Researcher: What is the target, and where does the binder sit on it?

Modeller: It is an acyl carrier protein from Nocardioides, perhaps a single domain of it. Such proteins are small and acidic, and they carry growing acyl chains during synthesis.
Target sequence: MTSAPHDDVHADIAELLAQIIEVPVSEITPQARFVEDLAVDSLSLLELVIGIEERFGVVIPDSEVIGLVRVEDATTYVVRAAV
The site mixes grease with negative charge. Target residues L43, L45, L46, I50, V65 and I66 offer hydrophobic surface, while D41, E47, E53 and D62 supply acid around it.

Researcher: And the binder?

Modeller: A nanobody, numbered straight along its chain.
Starting design: QVQLVETGGGLVQAGGSLRLSCVASGGSISTYDVGWFRQAPGKERDFVAGINSNGGRTYYQDSVKGRFTISRDNAKNTVYLQMNSLKPEDTAVYYCKAFTLLSDGGLELIQVWGRGTLVTVSS

Computed backbone of the complex, before any changes:
């Protein structure tokens, strides 16, 4: 199994999140903070986590979800977990 | 700390209905978003339905949309899952989970799991 490139994983995550919170994908940068920059609520974050798990075939434990502050945190987790 | 108890599970024929309850104690559920999850043995957990703290926004997995309804009664400290038109593939242990975001230190989920209630749907 090959690792997904970091930029491709970000693009997929950004697309998922853009649909959930209904914003242009261009607003979803790697450095954007879920709460402070994108106004993500906890139900939307859960939807994103489920979408990521389904898209990439990974599991994100609750202990890892609490560490997701910026979009790139989710990307980094997926890249590491998809190996 | 808030504790959750799921009730209402049981054995039901396909096409039947059950209403699950998620009853909170040790604190108020009113500031929490709540989700119902299910897991069959040896399978991954499956997010079924969610409701935000004020009840204004809900989410349903596609496989249950139109059949299941999540609701909340904050005065009774309870969240419900009405399950209609049940199918054998709905057989699982059902859990409720309460979560919220902390505002002062970044994005955190405070997750409180219930014990689960078994739903068995026979054909």
């Amino acid at each position: 199994m090959t690792s997904a490139p970091h930029d491709d994983v970000h693009a997929d995550i950004a697309e998922l999140l853009a649909q959930i919170i209904e914003v242009p994908v261009s607003e979803i940068t790697p450095q954007a903070r879920f709460v402070e920059d994108l106004a993500v609520d906890s139900l939307s974050l859960l939807e994103l986590v489920i979408g990521i798990e389904e898209r990439f075939g990974v599991v994100i434990p609750d202990s890892e979800v609490i560490g997701l502050v910026r979009v790139e945190d989710a990307t980094t987790y997926v890249v590491r977990a998809a190996v | 700390q808030v504790q959750l108890v799921e009730t209402g599970g049981g054995l039901v024929q396909a096409g039947g209905s059950l209403r699950l309850s998620c009853v909170a104690s040790g604190g108020s559920i009113s500031t929490y978003d709540v989700g119902w999850f299910r897991q069959a043995p040896g399978k991954e957990r499956d997010f079924v339905a969610g409701i935000n703290s004020n009840g204004g926004r809900t989410y349903y997995q596609d496989s249950v949309k139109g059949r299941f309804t999540i609701s909340r009664d904050n005065a009774k400290n309870t969240v419900y899952l009405q399950m209609n038109s049940l199918k054998p593939e709905d057989t699982a242990v059902y859990y409720c989970k309460a979560f919220t975001l902390l505002s002062d230190g970044g994005l955190e989920l405070i997750q409180v799991w219930g014990r689960g209630t078994l739903v068995t749907v026979s054909s």
Its CDR2 and CDR3 do most of the work, with D33 from CDR1 and framework residues F37 and F47 helping. Everything here, structures and binding effects alike, comes out of computation; none of it has been measured.

Researcher: Start with CDR3. L109 packs on the target's V65. Does L109T leave binding intact?

Modeller: Yes, the prediction is essentially untouched, so the working design stays as it is. T109 only grazes the target's D62, but the neighbouring L107 now packs on V65, which may make up for the lost leucine.

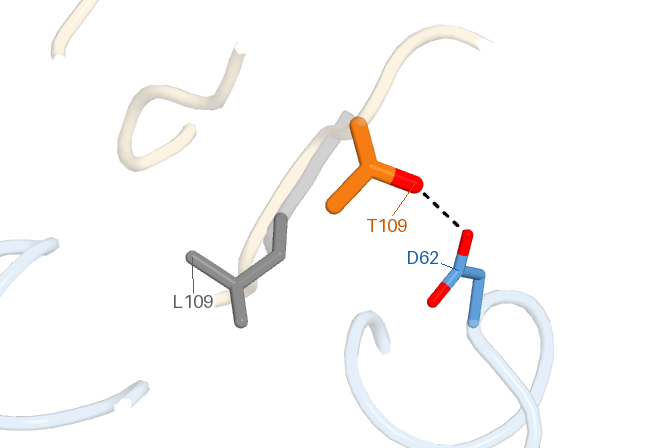
L109T with the old binder laid onto the new pose: old side chain gray, new one orange, target residue D62 blue. These views use one predicted model apiece and draw its polar contacts as dashes; only those that persist from model to model count as bonds in the text.

Researcher: Next, R57 in CDR2. It forms salt bridges with target residues D41 and E47, packs on L43 and hydrogen-bonds to S44. Report the expected outcome of R57S relative to the working design.

Modeller: Likely far weaker, so the swap is dropped. The model finds no placement it can trust for this design. Serine is short and uncharged, so it presumably cannot replace the arginine's pairing with those acids.

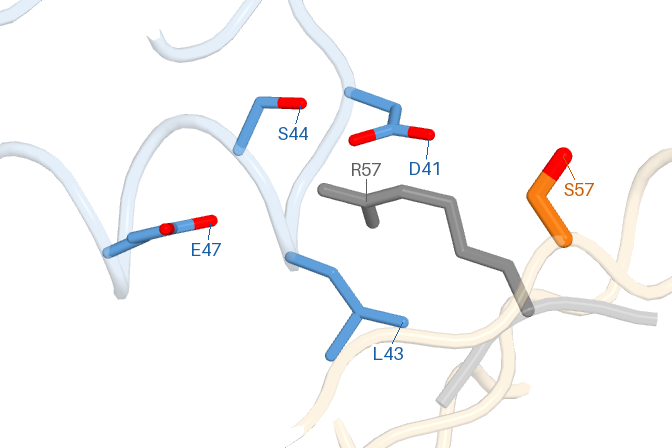
R57S, with target residues D41, L43, S44 and E47.

Researcher: N52, also in CDR2, makes only slight contact with the target's L43. If you tried N52H, what would you anticipate for binding?

Modeller: Essentially no change is predicted, and N52 stays. H52 does pick up a hydrogen bond to the target's D41, yet that brings no predicted gain. One extra polar contact at this edge may simply count for little.

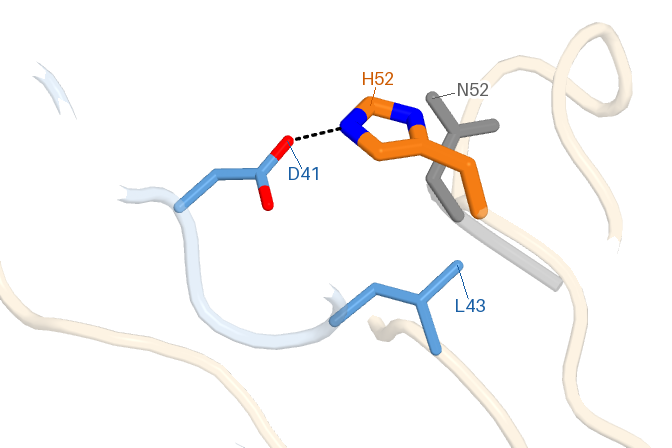
N52H, with target residues D41 and L43.

Researcher: Now a double swap in CDR3, F99L + D104G. F99 packs on the target's S42, L43 and L46; D104 has no steady contact. If the binder carried both, would binding get stronger?

Modeller: Yes, it is predicted to get stronger, and both swaps enter the working design. L99 covers the same three target residues, and G104 lightly touches E36 and V69. Nearby, L101 gains packing on V35 and L102 on I66. The loop may settle better against the target, but the two swaps came together, so neither can claim the credit.

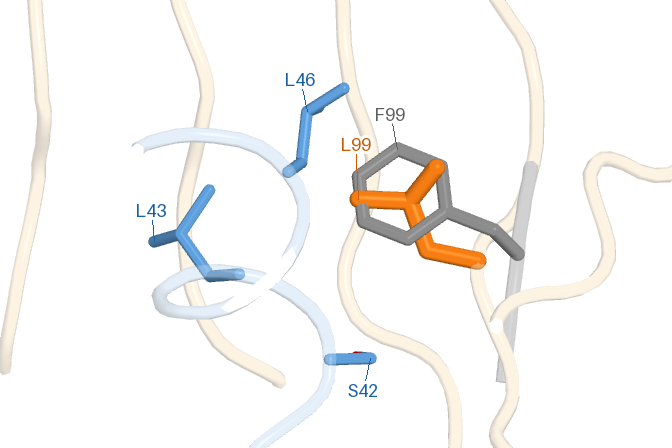
F99L from the F99L + D104G design, with target residues S42, L43 and L46.

Researcher: Back to R57, with its salt bridges to the target's D41 and E47. Does R57T leave binding intact?

Modeller: No, it is predicted to impair binding badly, and R57 stays. Again no trustworthy placement emerges. Threonine, like serine, lacks the positive charge, which is the likeliest common cause.

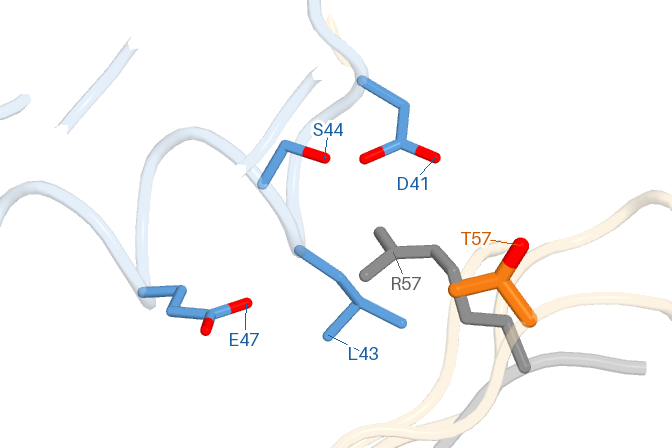
R57T, with target residues D41, L43, S44 and E47.

Researcher: G50 in CDR2 just brushes the target's L43. Report the expected outcome of G50A relative to the working design.

Modeller: Likely improved, so A50 joins the working design. The new methyl group lightly touches L43 and L46 of the target. A little added hydrophobic surface beside two leucines is a plausible reason, though the contacts change very little.

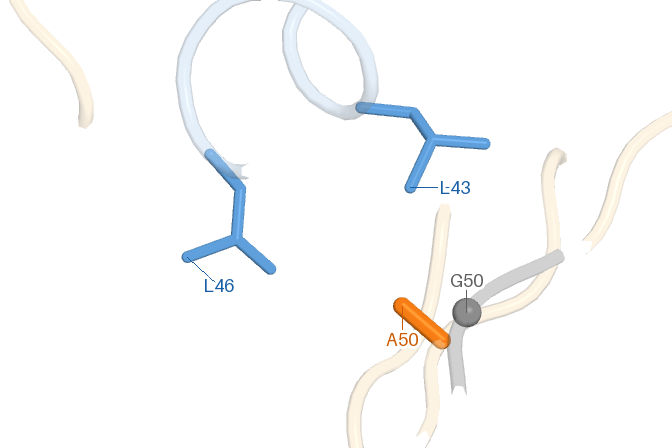
G50A, with target residues L43 and L46.

Researcher: Y59 in CDR2 packs on the target's E47 and I50. If you tried Y59A, what would you anticipate?

Modeller: A steep decline is predicted, and Y59 is kept. A59 still rests against E47 but no longer reaches I50. Losing the large aromatic ring probably strips away much of the packing here.

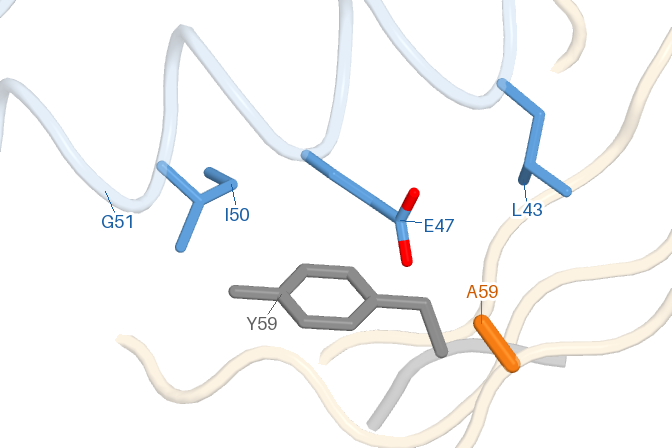
Y59A, with target residues L43, E47, I50 and G51.

Researcher: G104 now sits in CDR3, lightly touching the target's E36 and V69. If the binder carried G104Y, would its binding get stronger?

Modeller: No, the prediction is that it would weaken, so G104 remains. Y104 finds no steady partner, and the whole pose shifts. L102 loses I66 and L107 loses S42 and L45, while Q111 and W113 turn to D62. The bulk of tyrosine probably disturbs the loop.

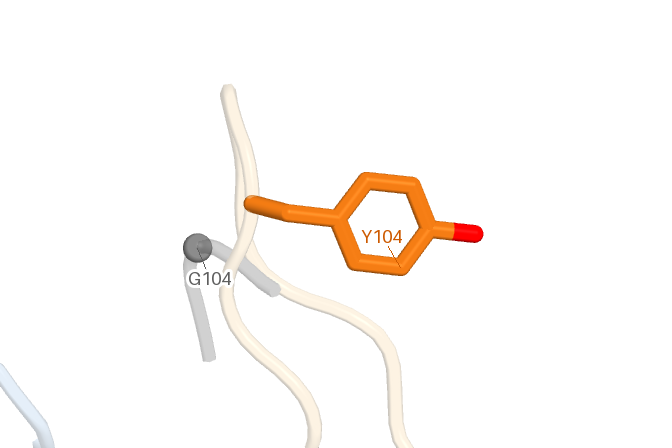
G104Y with the old binder laid onto the new pose; no target residue is close enough to be drawn.

Researcher: G106, two places along, makes slight contact with the target's L45, V65, I66, L68 and V69. Does G106K leave binding intact?

Modeller: No, it is predicted to impair binding, and G106 stays. K106 has no steady contact with the target, and L107 gives up its packing on S42 and L46. A long, charged side chain is likely a poor match for such a hydrophobic neighbourhood.

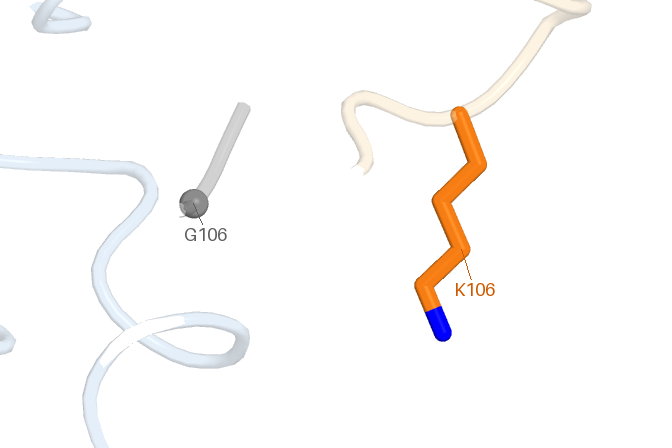
G106K with the old binder laid onto the new pose; no target residue is close enough to be drawn.

Researcher: Position 50 again. A50 lightly touches the target's L43 and L46. Report the expected outcome of A50M relative to the working design.

Modeller: Likely far weaker, so A50 stays. The model cannot settle on a dependable placement. Methionine is hydrophobic too, so size is the likelier problem: there may be room for a methyl group but not for a long side chain.

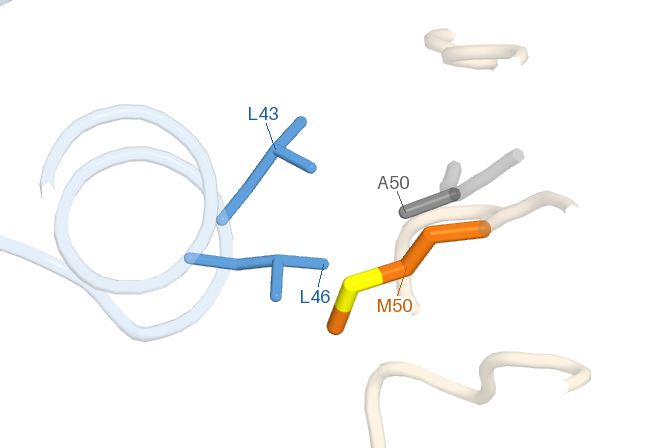
A50M, with target residues L43 and L46.

Researcher: L101 in CDR3 packs on the target's V35, D41 and S42. If you tried L101I, what would you anticipate?

Modeller: Essentially no change is predicted, and L101 is retained. I101 keeps all three contacts. Around it some packing is lost and some gained, and the two side chains are close in size and greasiness, which fits the flat result.

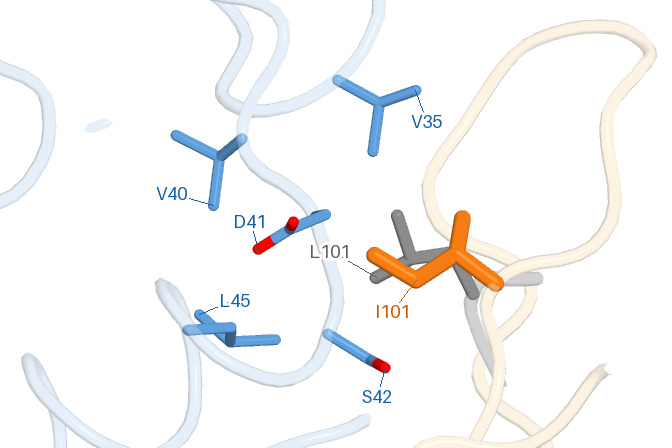
L101I, with target residues V35, V40, D41, S42 and L45.

Researcher: N52 still only skims the target's L43. If the binder carried N52F, would its binding get stronger?

Modeller: No, it is predicted to become much weaker, and N52 stays. No reliable placement comes out. Histidine was tolerated here, so a ring alone is not the obstacle; phenylalanine's greater bulk and lack of polarity may be.

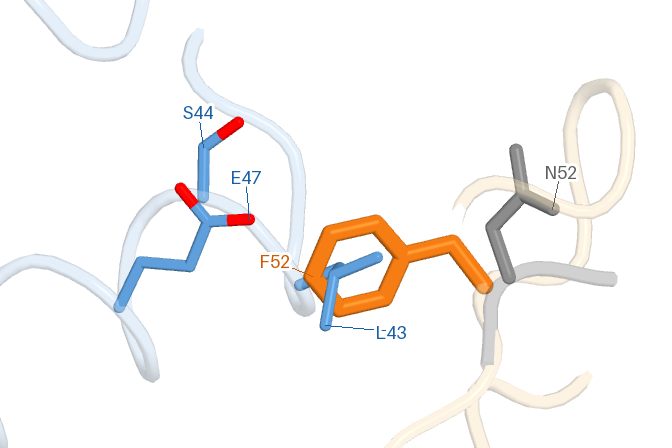
N52F, the variant laid onto the earlier design's pose, with target residues L43, S44 and E47.

Researcher: L102 in CDR3 packs on the target's I66. Does L102T leave binding intact?

Modeller: Yes, and it is predicted to improve it, so T102 enters the working design. T102 still packs on I66, and no other contact changes. The contacts therefore don't explain the gain.

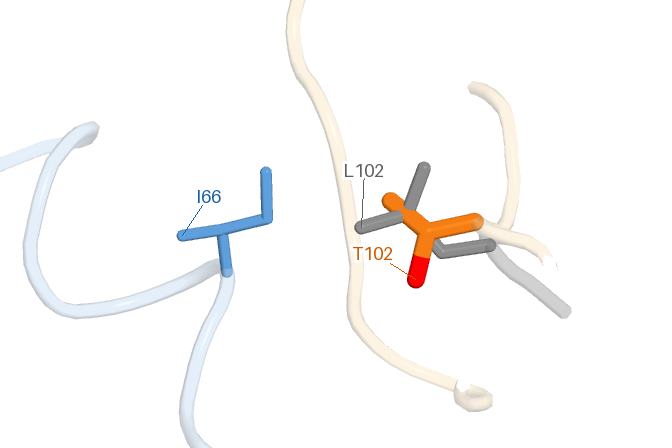
L102T, with target residue I66.

Researcher: Another pair, D33Y + L107K. D33 hydrogen-bonds to the target's S42 and to the backbone of L43, and packs on L43, though it sits near the like-charged D41. L107 packs on S42, L45, L46 and V65. Report the expected outcome relative to the working design.

Modeller: Likely far weaker, and neither swap is kept. The model offers no placement worth trusting. Putting a charged lysine where a leucine meets hydrophobic residues is a plausible cause, but D33's hydrogen bonds are at stake as well, and the pair cannot be separated.

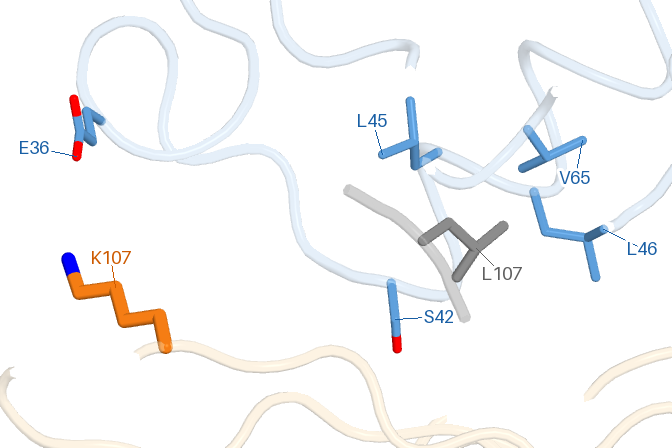
L107K from the D33Y + L107K design, laid onto the earlier design's pose, with target residues E36, S42, L45, L46 and V65.

Researcher: K97 in CDR3 forms a salt bridge with the target's D62. If you tried K97R, what would you anticipate?

Modeller: A decline is predicted, so K97 stays. R97 keeps the positive charge and the salt bridge to D62, so the contacts give no reason for the loss.

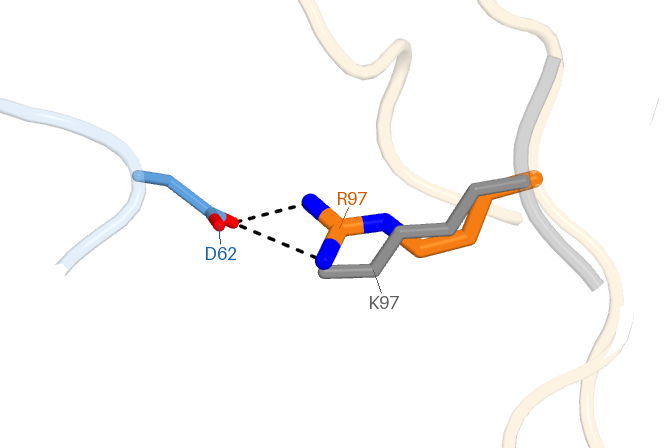
K97R, with target residue D62.

Researcher: One more pair, L99P + L109Y. L99 packs on the target's S42 and L46, and L109 now packs on D62. If the binder carried both, would its binding get stronger?

Modeller: No, it is predicted to weaken, and both leucines remain. P99 makes a backbone hydrogen bond to S42 but loses L46, while Y109 packs on L46 and D62. Elsewhere, D33 loses its hydrogen bond to the backbone of L43, and F47 its packing on L46. Those losses may outweigh the tyrosine's new contact, but the swaps can't be judged singly.

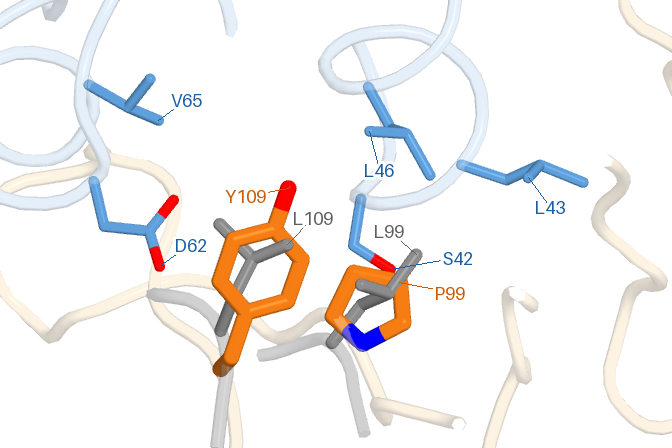
L99P + L109Y, with target residues S42, L43, L46, D62 and V65.

Researcher: G105 in CDR3 lightly touches the target's V35, L45, L68 and V69. Does G105S leave binding intact?

Modeller: No, it is predicted to impair binding badly, and G105 stays. S105 has no steady contact. L107, L109 and Q111 each gain some packing, but the salt bridge from the binder's R45 to the target's E53 disappears, as does L99's packing on L46. Even a small side chain seems to upset this part of the loop.

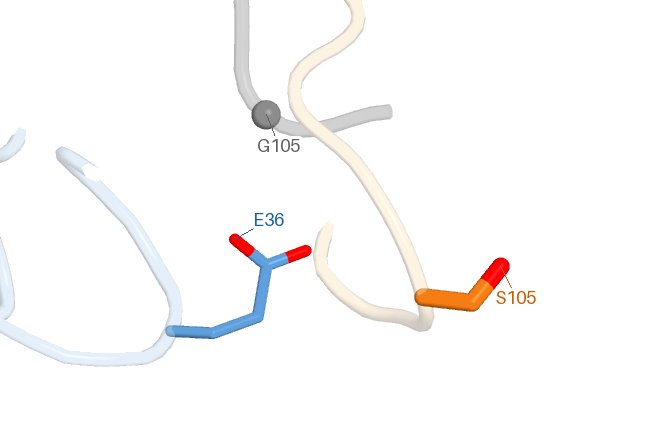
G105S with the old binder laid onto the new pose, with target residue E36.

Researcher: That was the last swap. Where does the working design end up?

Modeller: With G50A, F99L, D104G and L102T, it is the best of the series, predicted to bind far better than the starting design. Confidence in its modelled interface is only moderate.
Final design: QVQLVETGGGLVQAGGSLRLSCVASGGSISTYDVGWFRQAPGKERDFVAAINSNGGRTYYQDSVKGRFTISRDNAKNTVYLQMNSLKPEDTAVYYCKALTLTSGGGLELIQVWGRGTLVTVSS

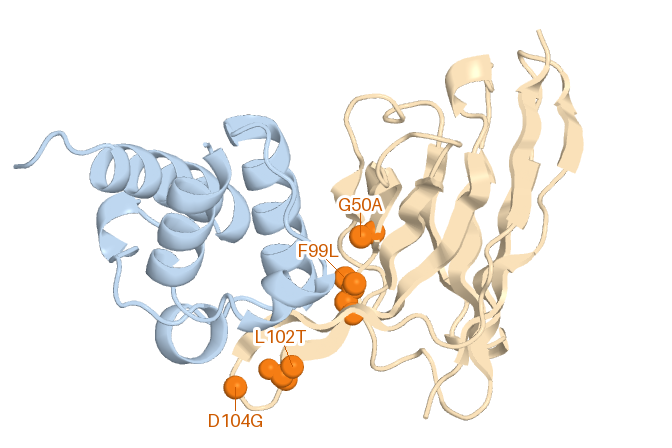
The whole final complex, target pale blue and binder pale orange, with the side chains that differ from the start as orange spheres.

Researcher: So what does this target want from a binder?

Modeller: In CDR2, the predictions favor a positive charge at position 57, facing the target's D41 and E47; serine and threonine both fail there, and lysine is untried. They favor a large aromatic at 59, against E47 and I50, though alanine is the only alternative tested. Position 50 should stay small: alanine looks better than glycine, and methionine far worse. At 52, asparagine and histidine look equivalent, while phenylalanine should be avoided.

Researcher: And CDR3?

Modeller: Keep lysine at 97 for the target's D62; arginine makes the same salt bridge but is predicted to be weaker. Position 101 wants an aliphatic side chain, and leucine and isoleucine do equally well. Threonine is favored over leucine at 102, for reasons the contacts don't show. Glycines at 105 and 106 are best left alone, and at 104 glycine beats tyrosine.

Researcher: Where should a reader stay cautious?

Modeller: Wherever swaps came in pairs. Leucine at 99 works well, but it arrived with D104G, and proline there was tried only alongside L109Y. Position 109 accepted threonine in the starting design, while its tyrosine was never tested alone. Keeping D33 and a hydrophobic L107 is sensible, but which of them matters more is unresolved. Overall, the predictions favor a well-placed positive charge for the acids, compact hydrophobic side chains over the leucine-rich surface, and no added bulk where the fit is already close.